Scientist: The target is a response regulator transcription factor from Cytophagales, possibly just one domain of it: MTPLHIAIVDDNPALAHALRQELLAFPELQEITIADSGLDFVKSLASPKQKIPDVVIMDISMRLPDEGIQAARMLHDNHPEIKVVMFTVAEDDSRVFDAFKAGAVGYLVKNEKPSFIYKTIIDVAAGGALMSPGIALKAIRFFTAEPIQKNKNLPNNYHLSERELEVLRLVAKGNTYLMIAEQLFISLETVKKHLSNIFKKLHVKNKIEAINKIKEAL

The starting minibinder is: MSKKELEKKHAKEFFRAYERMFKAVESFLLENKGSEKYKKLLKKIRKEFKKQERKYQKKMKKLS

Structure prediction before any mutation:
């Protein structure tokens, strides 16, 4: 049996301590530390006295809305040996790809069974990757969607990024911004930011004008 | 950082994120492979992953 050092990073102390107690039931998970800030946790690892955890269970939203994703990025850049599993509320699958882009290898909902959290910890420590089942089902769409990338003049004339083109195509198909966020596994705020950049690059004021420009190029 | 180095960094970052997410979805489908629906999905996403991997490798050669 290979013992693991686990860090739980969550600004809700009742939840963090309850999760720790549940995980202590598993023989590999006898060393579990708790931190209440993602950014402070990452800073603490600079101390030579601080033991480096094998796996971090990282809450996405703490004092800052995306603090956990920011902390995961910092860990990925500075301690790539640490396996980061994002921990989120059940409905929040909007940040799945952003989490994996930040270096996460897991994405779990907070009401997940302790046995599944344990399985995830063991699997990611061994080099695997896992998601909660409901999120994995939704994420399949990311791999099975057909991109529409036939507007050869639009990218060359306006310098839209691949993600900006993808967002623009989904808008043109009649998707709401929330549907786009869900389909692309990004936050609604990230969709709005992409759209702001798209409108600027297309020299339009709103999505109706942007759609009209795409229709002209099609 | 040069335009070429920035493109290389962004392509690598995107592909590594895609790869990590693929492995998580693949793990879910493998745990449920008794279903013909999930077996078909597993085959489909593996094909799409290989396609993206080839695109990534080609782009990295072009930028090297």
């Amino acid at each position: 049996m290979t013992p693991l050092h686990i860090a739980i990073v969550d600004d809700n102390p009742a939840l963090a301590h309850a999760l720790r107690q549940e995980l202590l039931a598993f023989p590999e998970l006898q060393e579990i530390t708790i931190a209440d800030s993602g950014l402070d946790f990452v800073k603490s690892l600079a101390s030579p006295k601080q033991k480096i955890p094998d796996v971090v269970i990282m809450d996405i939203s703490m004092r800052l809305p995306d603090e956990g994703i920011q902390a995961a990025r910092m860990l990925h850049d500075n301690h790539p040996e640490i396996k980061v599993v994002m921990f989120t509320v059940a409905e929040d699958d909007s940040r799945v790809f952003d989490a994996f882009k930040a270096g996460a290898v897991g994405y779990l909902v907070k009401n997940e069974k302790p046995s599944f959290i344990y399985k995830t910890i063991i699997d990611v420590a061994a080099g695997g990757a896992l998601m909660s089942p409901g999120i994995a089902l939704k994420a399949i769409r990311f791999f099975t969607a057909e991109p529409i990338q036939k507007n050869k003049n639009l990218p060359n004339n306006y310098h839209l990024s691949e993600r900006e083109l993808e967002v623009l195509r989904l808008v043109a198909k009649g998707n709401t911004y929330l549907m786009i966020a869900e389909q692309l596994f990004i936050s609604l705020e990230t969709v709005k930011k992409h759209l702001s950049n798209i409108f600027k690059k297309l020299h339009v004021k709103n999505k109706i004008e942007a759609i009209n420009k795409i229709k002209e190029a099609l | 950082m040069s335009k070429k180095e920035l493109e290389k960094k962004h392509a690598k970052e995107f592909f590594r994120a895609y790869e990590r997410m693929f492995k998580a979805v693949e793990s879910f489908l493998l745990e449920n492979k008794g279903s013909e629906k999930y077996k078909k999905l597993l085959k489909k996403i593996r094909k799409e992953f290989k396609k993206q991997e080839r695109k990534y490798q080609k782009k990295m050669k072009k930028l090297s």

How does it sit?

Colleague: The structures and binding outcomes here are all computed, not measured. The binder's first helix lays Phe14, Ala17, Tyr18, Met21, Ala24, Val25 and Phe28 along a hydrophobic target surface that includes Phe97, Phe100, Met131, Leu137, Ile140 and Phe143. Its Arg20 and Ser27 hydrogen-bond to target backbone, and its Glu31 forms a salt bridge with target Lys119. The second helix adds Tyr38, Leu41, Lys44 and Ile45. Each round changes the best binder so far, the parent sequence.

Scientist: We begin with Ala17→Gly and Ala24→His. Ala17 rests on target Phe97 and Lys101, and Ala24 on Phe100 and the Ala129–Met131 strand. What happens to engagement?

Colleague: It is predicted to be much weaker. Gly17 only grazes the target. His24 hydrogen-bonds to the target's Val105 backbone, but binder Met21 and Val25 lose target Met131. The ring may crowd its neighbours away, though this round cannot separate the changes.

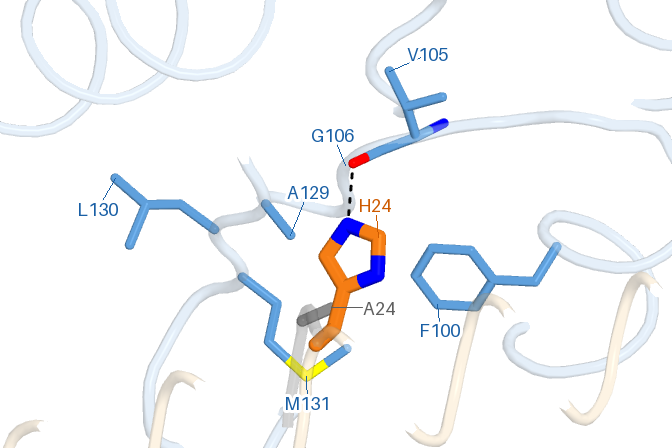
Ala24→His beside target Phe100, Val105 and Ala129–Met131, with the old side chain gray, the new one orange and target residues blue. Throughout, dashed lines are the polar contacts of just the one model drawn; a bond that most other predictions lack is treated as absent in the text.

Scientist: Does binding rise with Ala24→Asn alone, against that same strand?

Colleague: No, predicted binding falls. Asn24 hydrogen-bonds to the backbone of target Val105 and Leu130, yet Met21 and Val25 again lose Met131. The new bonds probably cannot repay the lost packing and the cost of burying a polar group.

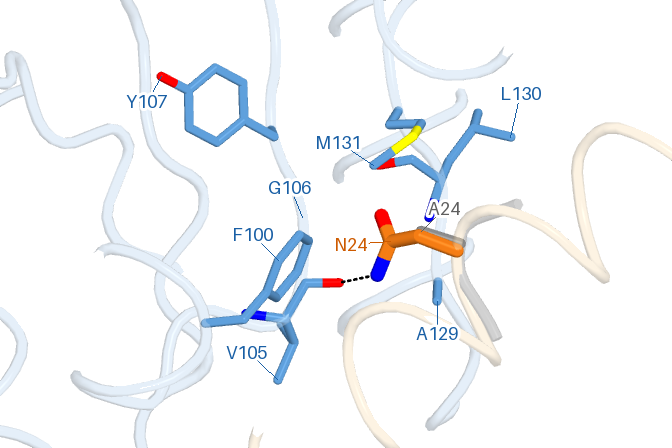
Ala24→Asn with target Phe100, Val105, Leu130 and Met131.

Scientist: Glu13 brushes target Arg73, and Ile45 lies on Phe143. Would a variant with Glu13→Ile and Ile45→Val outcompete the parent sequence?

Colleague: Yes, the predictions say it would, and it becomes the parent sequence. Ile13 packs on target Lys101, while Val45 keeps Phe143. Isoleucine may suit the hydrocarbon stem of that lysine, but either change could be responsible.

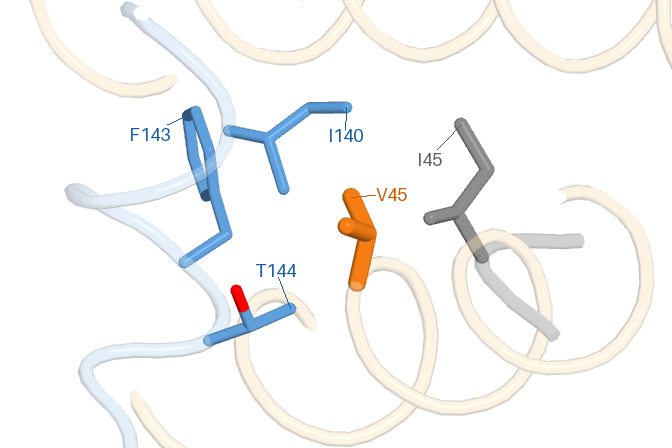
Ile45→Val with target Ile140, Phe143 and Thr144.

Scientist: Ala24 still sits on the target strand. Is it true, as a labmate thinks, that Ala24→Asn binds more poorly than this new parent sequence?

Colleague: Yes, the prediction agrees. The same backbone hydrogen bonds form, and Met21 and Val25 again let go of Met131. That repetition suggests the site has little room beyond a methyl group.

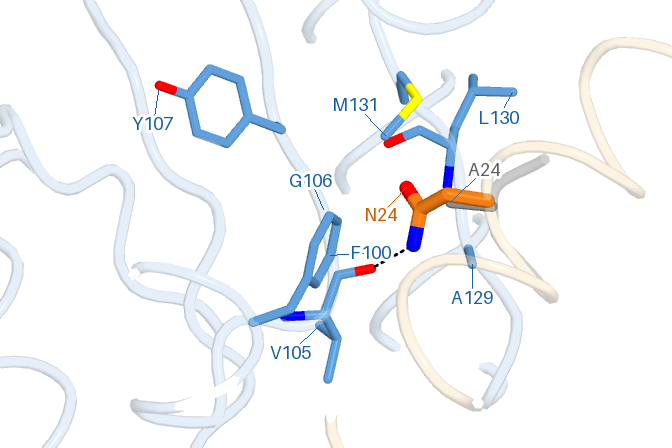
Ala24→Asn amid target Phe100, Val105 and Ala129–Met131.

Scientist: Ser27 bonds to the target's Ala129 backbone and touches Leu130, while Tyr38 covers Leu137. What follows from Ser27→Asn with Tyr38→Ala?

Colleague: Probably much weaker engagement. Asn27 preserves serine's contacts, whereas Ala38 no longer reaches the target. Uncovering Leu137 is a plausible cost, though asparagine may contribute.

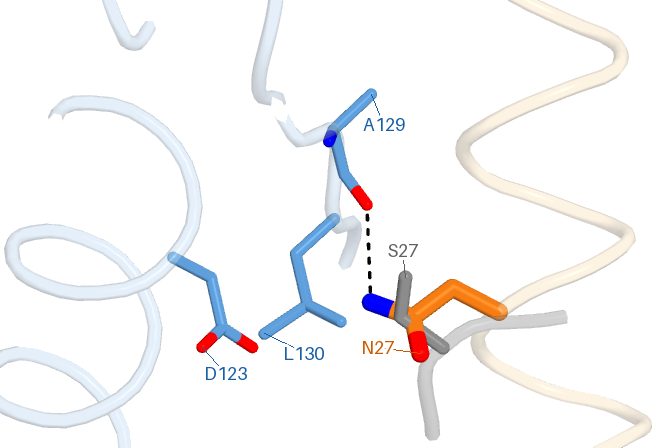
Ser27→Asn near target Asp123, Ala129 and Leu130.

Scientist: Met21 nestles among target Val96, Phe97, Phe100, Met131, Phe142 and Phe143. Val25 meets Met131, Ala139 and Phe143. Does binding rise after Met21→Ala and Val25→Leu?

Colleague: No, predicted binding falls sharply, and no reliable bound arrangement emerges. Removing the long, flexible methionine presumably hollows out the interface, and leucine may fit poorly beside it.

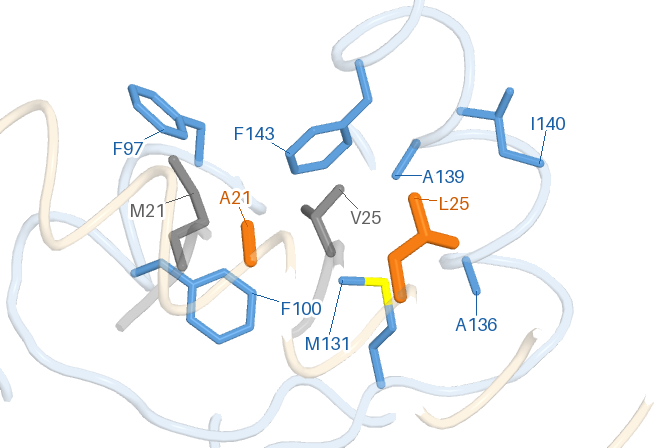
Met21→Ala and Val25→Leu with target Phe97, Phe100, Met131, Ala139 and Phe143.

Scientist: Ile13 leans on target Lys101, and Tyr18 on Phe143 and Phe185. Would Ile13→Val with Tyr18→Pro beat the parent sequence?

Colleague: No, it is expected to lose badly. Val13 hardly reaches Lys101, and Pro18 touches Phe142 in place of tyrosine's partners. Proline removes an aromatic ring and lacks the backbone NH a helix needs, making it the likelier culprit.

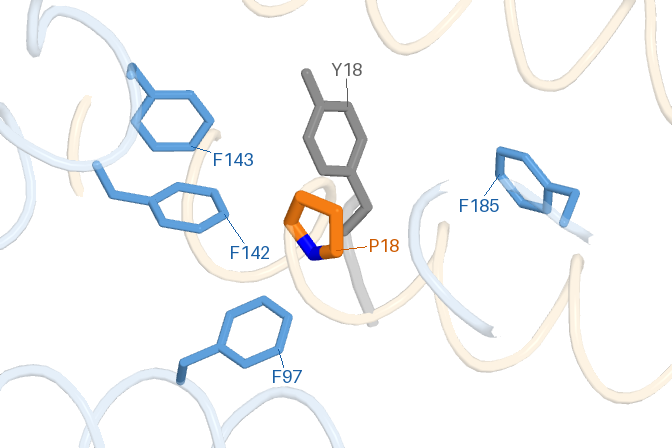
Tyr18→Pro with target Phe97, Phe142, Phe143 and Phe185.

Scientist: Lys23 skims target Ala129, and Tyr38 lies on Leu137. Is it true that Lys23→Arg with Tyr38→Ala binds more poorly?

Colleague: Yes, by prediction. Arg23 is as peripheral as lysine, and Ala38 again loses contact. Both variants lacking Tyr38 fall behind, which suggests its ring matters, although neither isolates it.

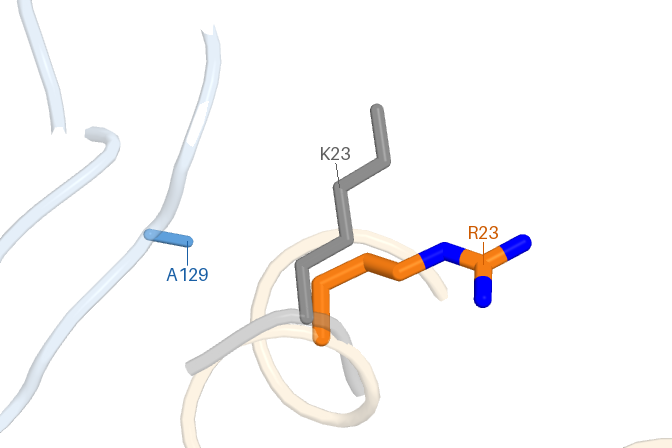
Lys23→Arg beside target Ala129.

Scientist: Glu19 has no lasting target contact, and Gln52 just brushes Phe185 and Ile186. What do you expect from Glu19→Tyr and Gln52→Glu?

Colleague: Probably weaker engagement. Neither new side chain holds a target contact, so the contacts leave this drop largely unexplained.

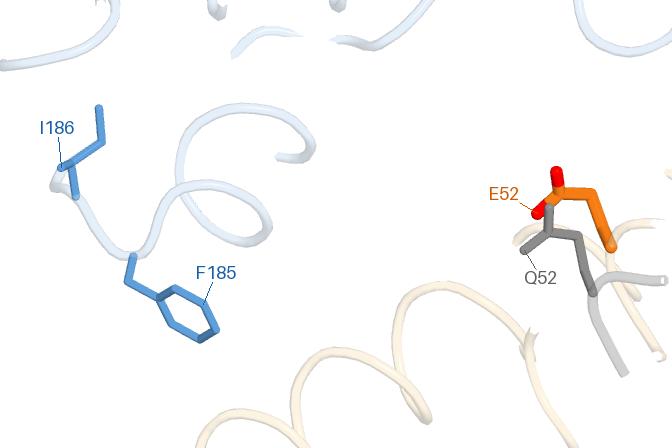
Gln52→Glu with target Phe185 and Ile186.

Scientist: Ile13 touches target Lys101, and Lys44 touches Thr144. Do Ile13→Phe and Lys44→Gln raise binding?

Colleague: No, computed binding drops steeply. Phe13 keeps Lys101 and adds Arg73, while Gln44 stays on Thr144. The contacts offer no explanation, though losing a positive charge near target Glu146 might matter.

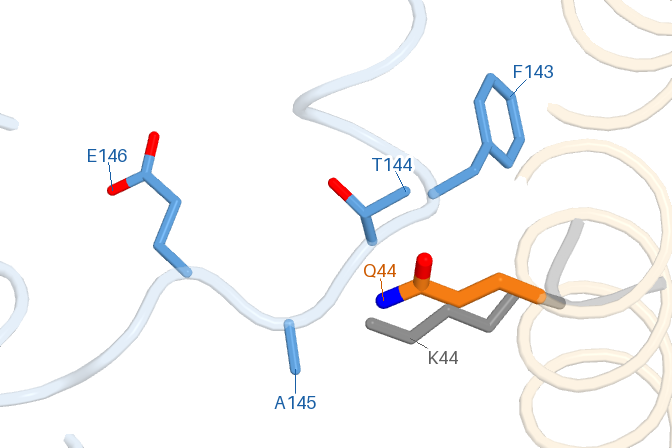
Lys44→Gln near target Phe143, Thr144 and Glu146.

Scientist: Would Gln52→Ser, at that light contact with target Phe185 and Ile186, outcompete the parent sequence?

Colleague: Plausibly not; they look evenly matched in the predictions, so the parent sequence stays. Ser52 loses the contact, which apparently contributes little.

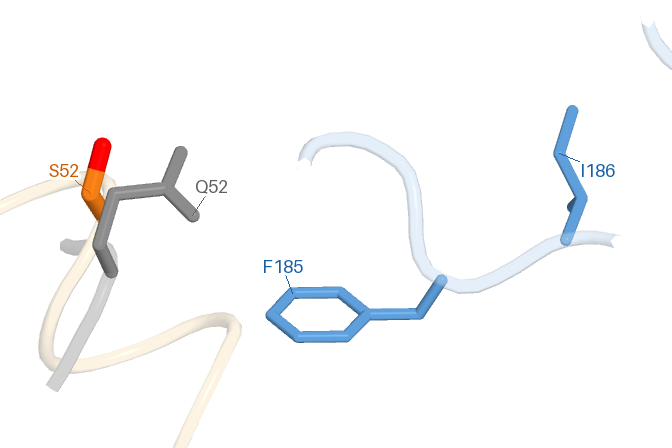
Gln52→Ser with target Phe185 and Ile186.

Scientist: Phe14 packs against target Phe97 and Glu182. Arg20 lies on Phe100 and Gly103, bonding to the Phe100 backbone. Am I right that Phe14→His with Arg20→Glu binds more poorly?

Colleague: Yes, predicted binding is weaker, and the binder shifts. His14 retains Phe97 and Glu20 still touches Phe100, but the backbone bonds from positions 20 and 27 disappear. Glutamate cannot donate a hydrogen bond to a carbonyl, which may help explain the movement.

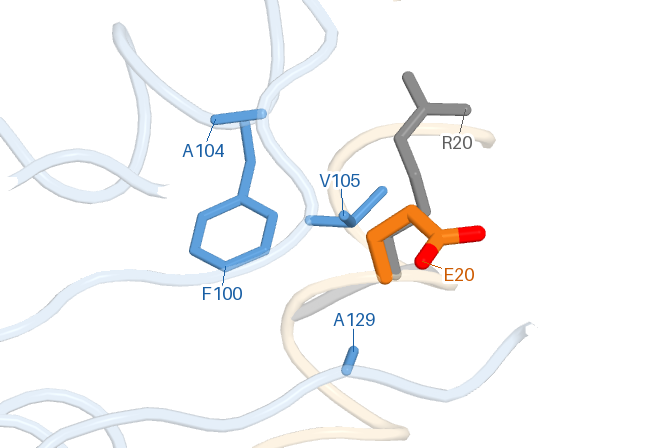
Arg20→Glu near target Phe100, Ala104 and Val105, with the old binder laid onto the new pose.

Scientist: Val25 contacts target Met131, Ala139 and Phe143, and Val45 also meets Phe143. How do Val25→Ile and Val45→Ala affect engagement?

Colleague: They probably weaken it. Ile25 adds target Ile140 and Ala45 keeps Phe143, but binder Met21 loses Met131 and Glu48 loses Phe143. Extra bulk at 25 may displace Met21, or alanine may support Phe143 less well.

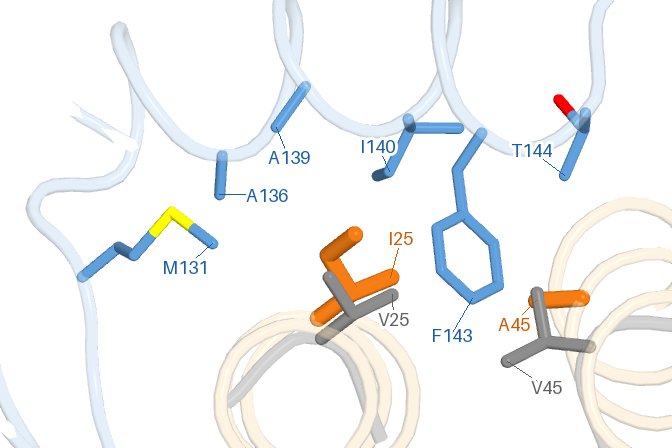
Val25→Ile and Val45→Ala with target Met131, Ala139, Ile140 and Phe143.

Scientist: Ala17 sits against target Phe97, Phe100 and Lys101, and Tyr18 against Phe143 and Phe185. Does binding rise with Ala17→Met and Tyr18→Phe?

Colleague: No, it is predicted to fall a long way. Met17 touches the same residues, while Phe18 exchanges tyrosine's partners for Phe142. Methionine may be too bulky there, though the missing hydroxyl could also count.

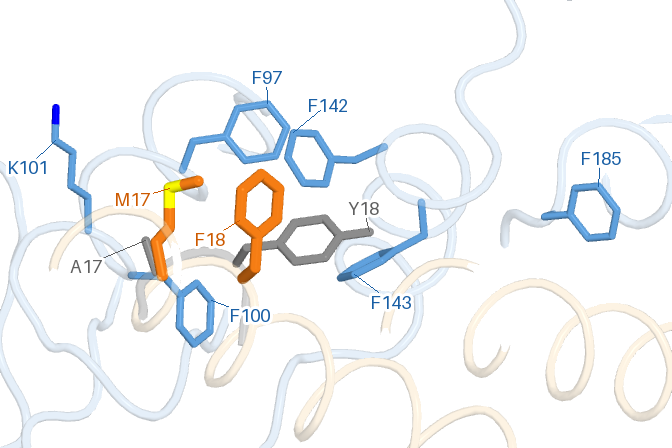
Ala17→Met and Tyr18→Phe with target Phe97, Phe100, Lys101, Phe142, Phe143 and Phe185.

Scientist: Would Ala17→Gly alone, facing target Phe97, Phe100 and Lys101, outcompete the parent sequence?

Colleague: Yes, it is predicted to, and it is kept. Gly17 scarcely touches them and Ile13 leaves Lys101, but Tyr18 gains target Phe97, Phe28 gains Ile140, and Lys44 bonds to the Thr144 backbone. Dropping the methyl may let the helix settle closer. This also points to His24 as the first round's problem, although the parent sequence differs.

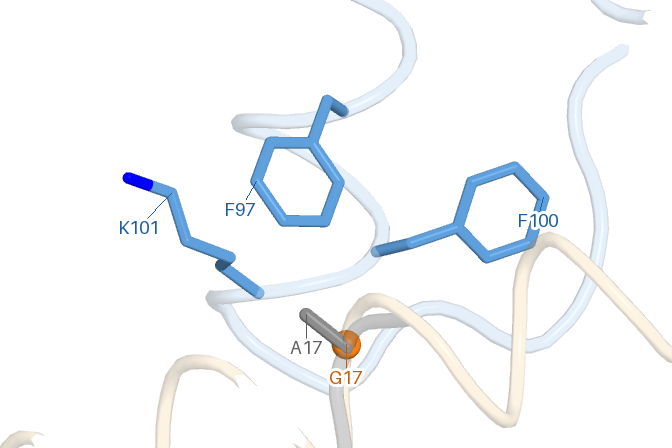
Ala17→Gly facing target Phe97, Phe100 and Lys101.

Scientist: Which design comes out best?

Colleague: The one carrying Glu13→Ile, Ala17→Gly and Ile45→Val. It is predicted to bind far better than the start, with a confidently modelled interface: MSKKELEKKHAKIFFRGYERMFKAVESFLLENKGSEKYKKLLKKVRKEFKKQERKYQKKMKKLS

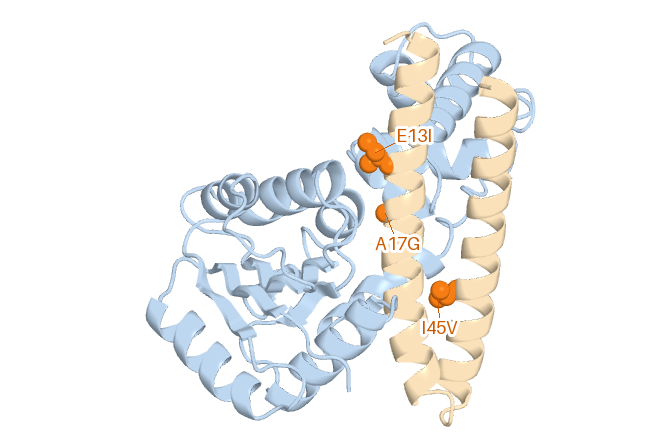
The final complex, with the target pale blue, the binder pale orange and side chains differing from the start as orange spheres.

Scientist: What does this target want from a binder?

Colleague: The predictions favor a hydrophobic helix face with closely matched side chains. Met21 fills the aromatic centre, with Val25 beside it and small residues at 17 and 24, where glycine and alanine do best. Aromatic Phe14, Tyr18, Phe28 and Tyr38 spread the packing from target Phe97 to Leu137, and Val45 meets Phe143. Arg20, Ser27 and Lys44 supply backbone hydrogen bonds, while Glu31 pairs with target Lys119. Several of these preferences rest on paired changes or contacts alone.

The predictions argue against larger polar residues at 24, even when they add hydrogen bonds. More tentatively, they disfavor bulk at 17 or 25, proline at 18, an acid at 20, and trimming Met21 or Tyr38 to alanine.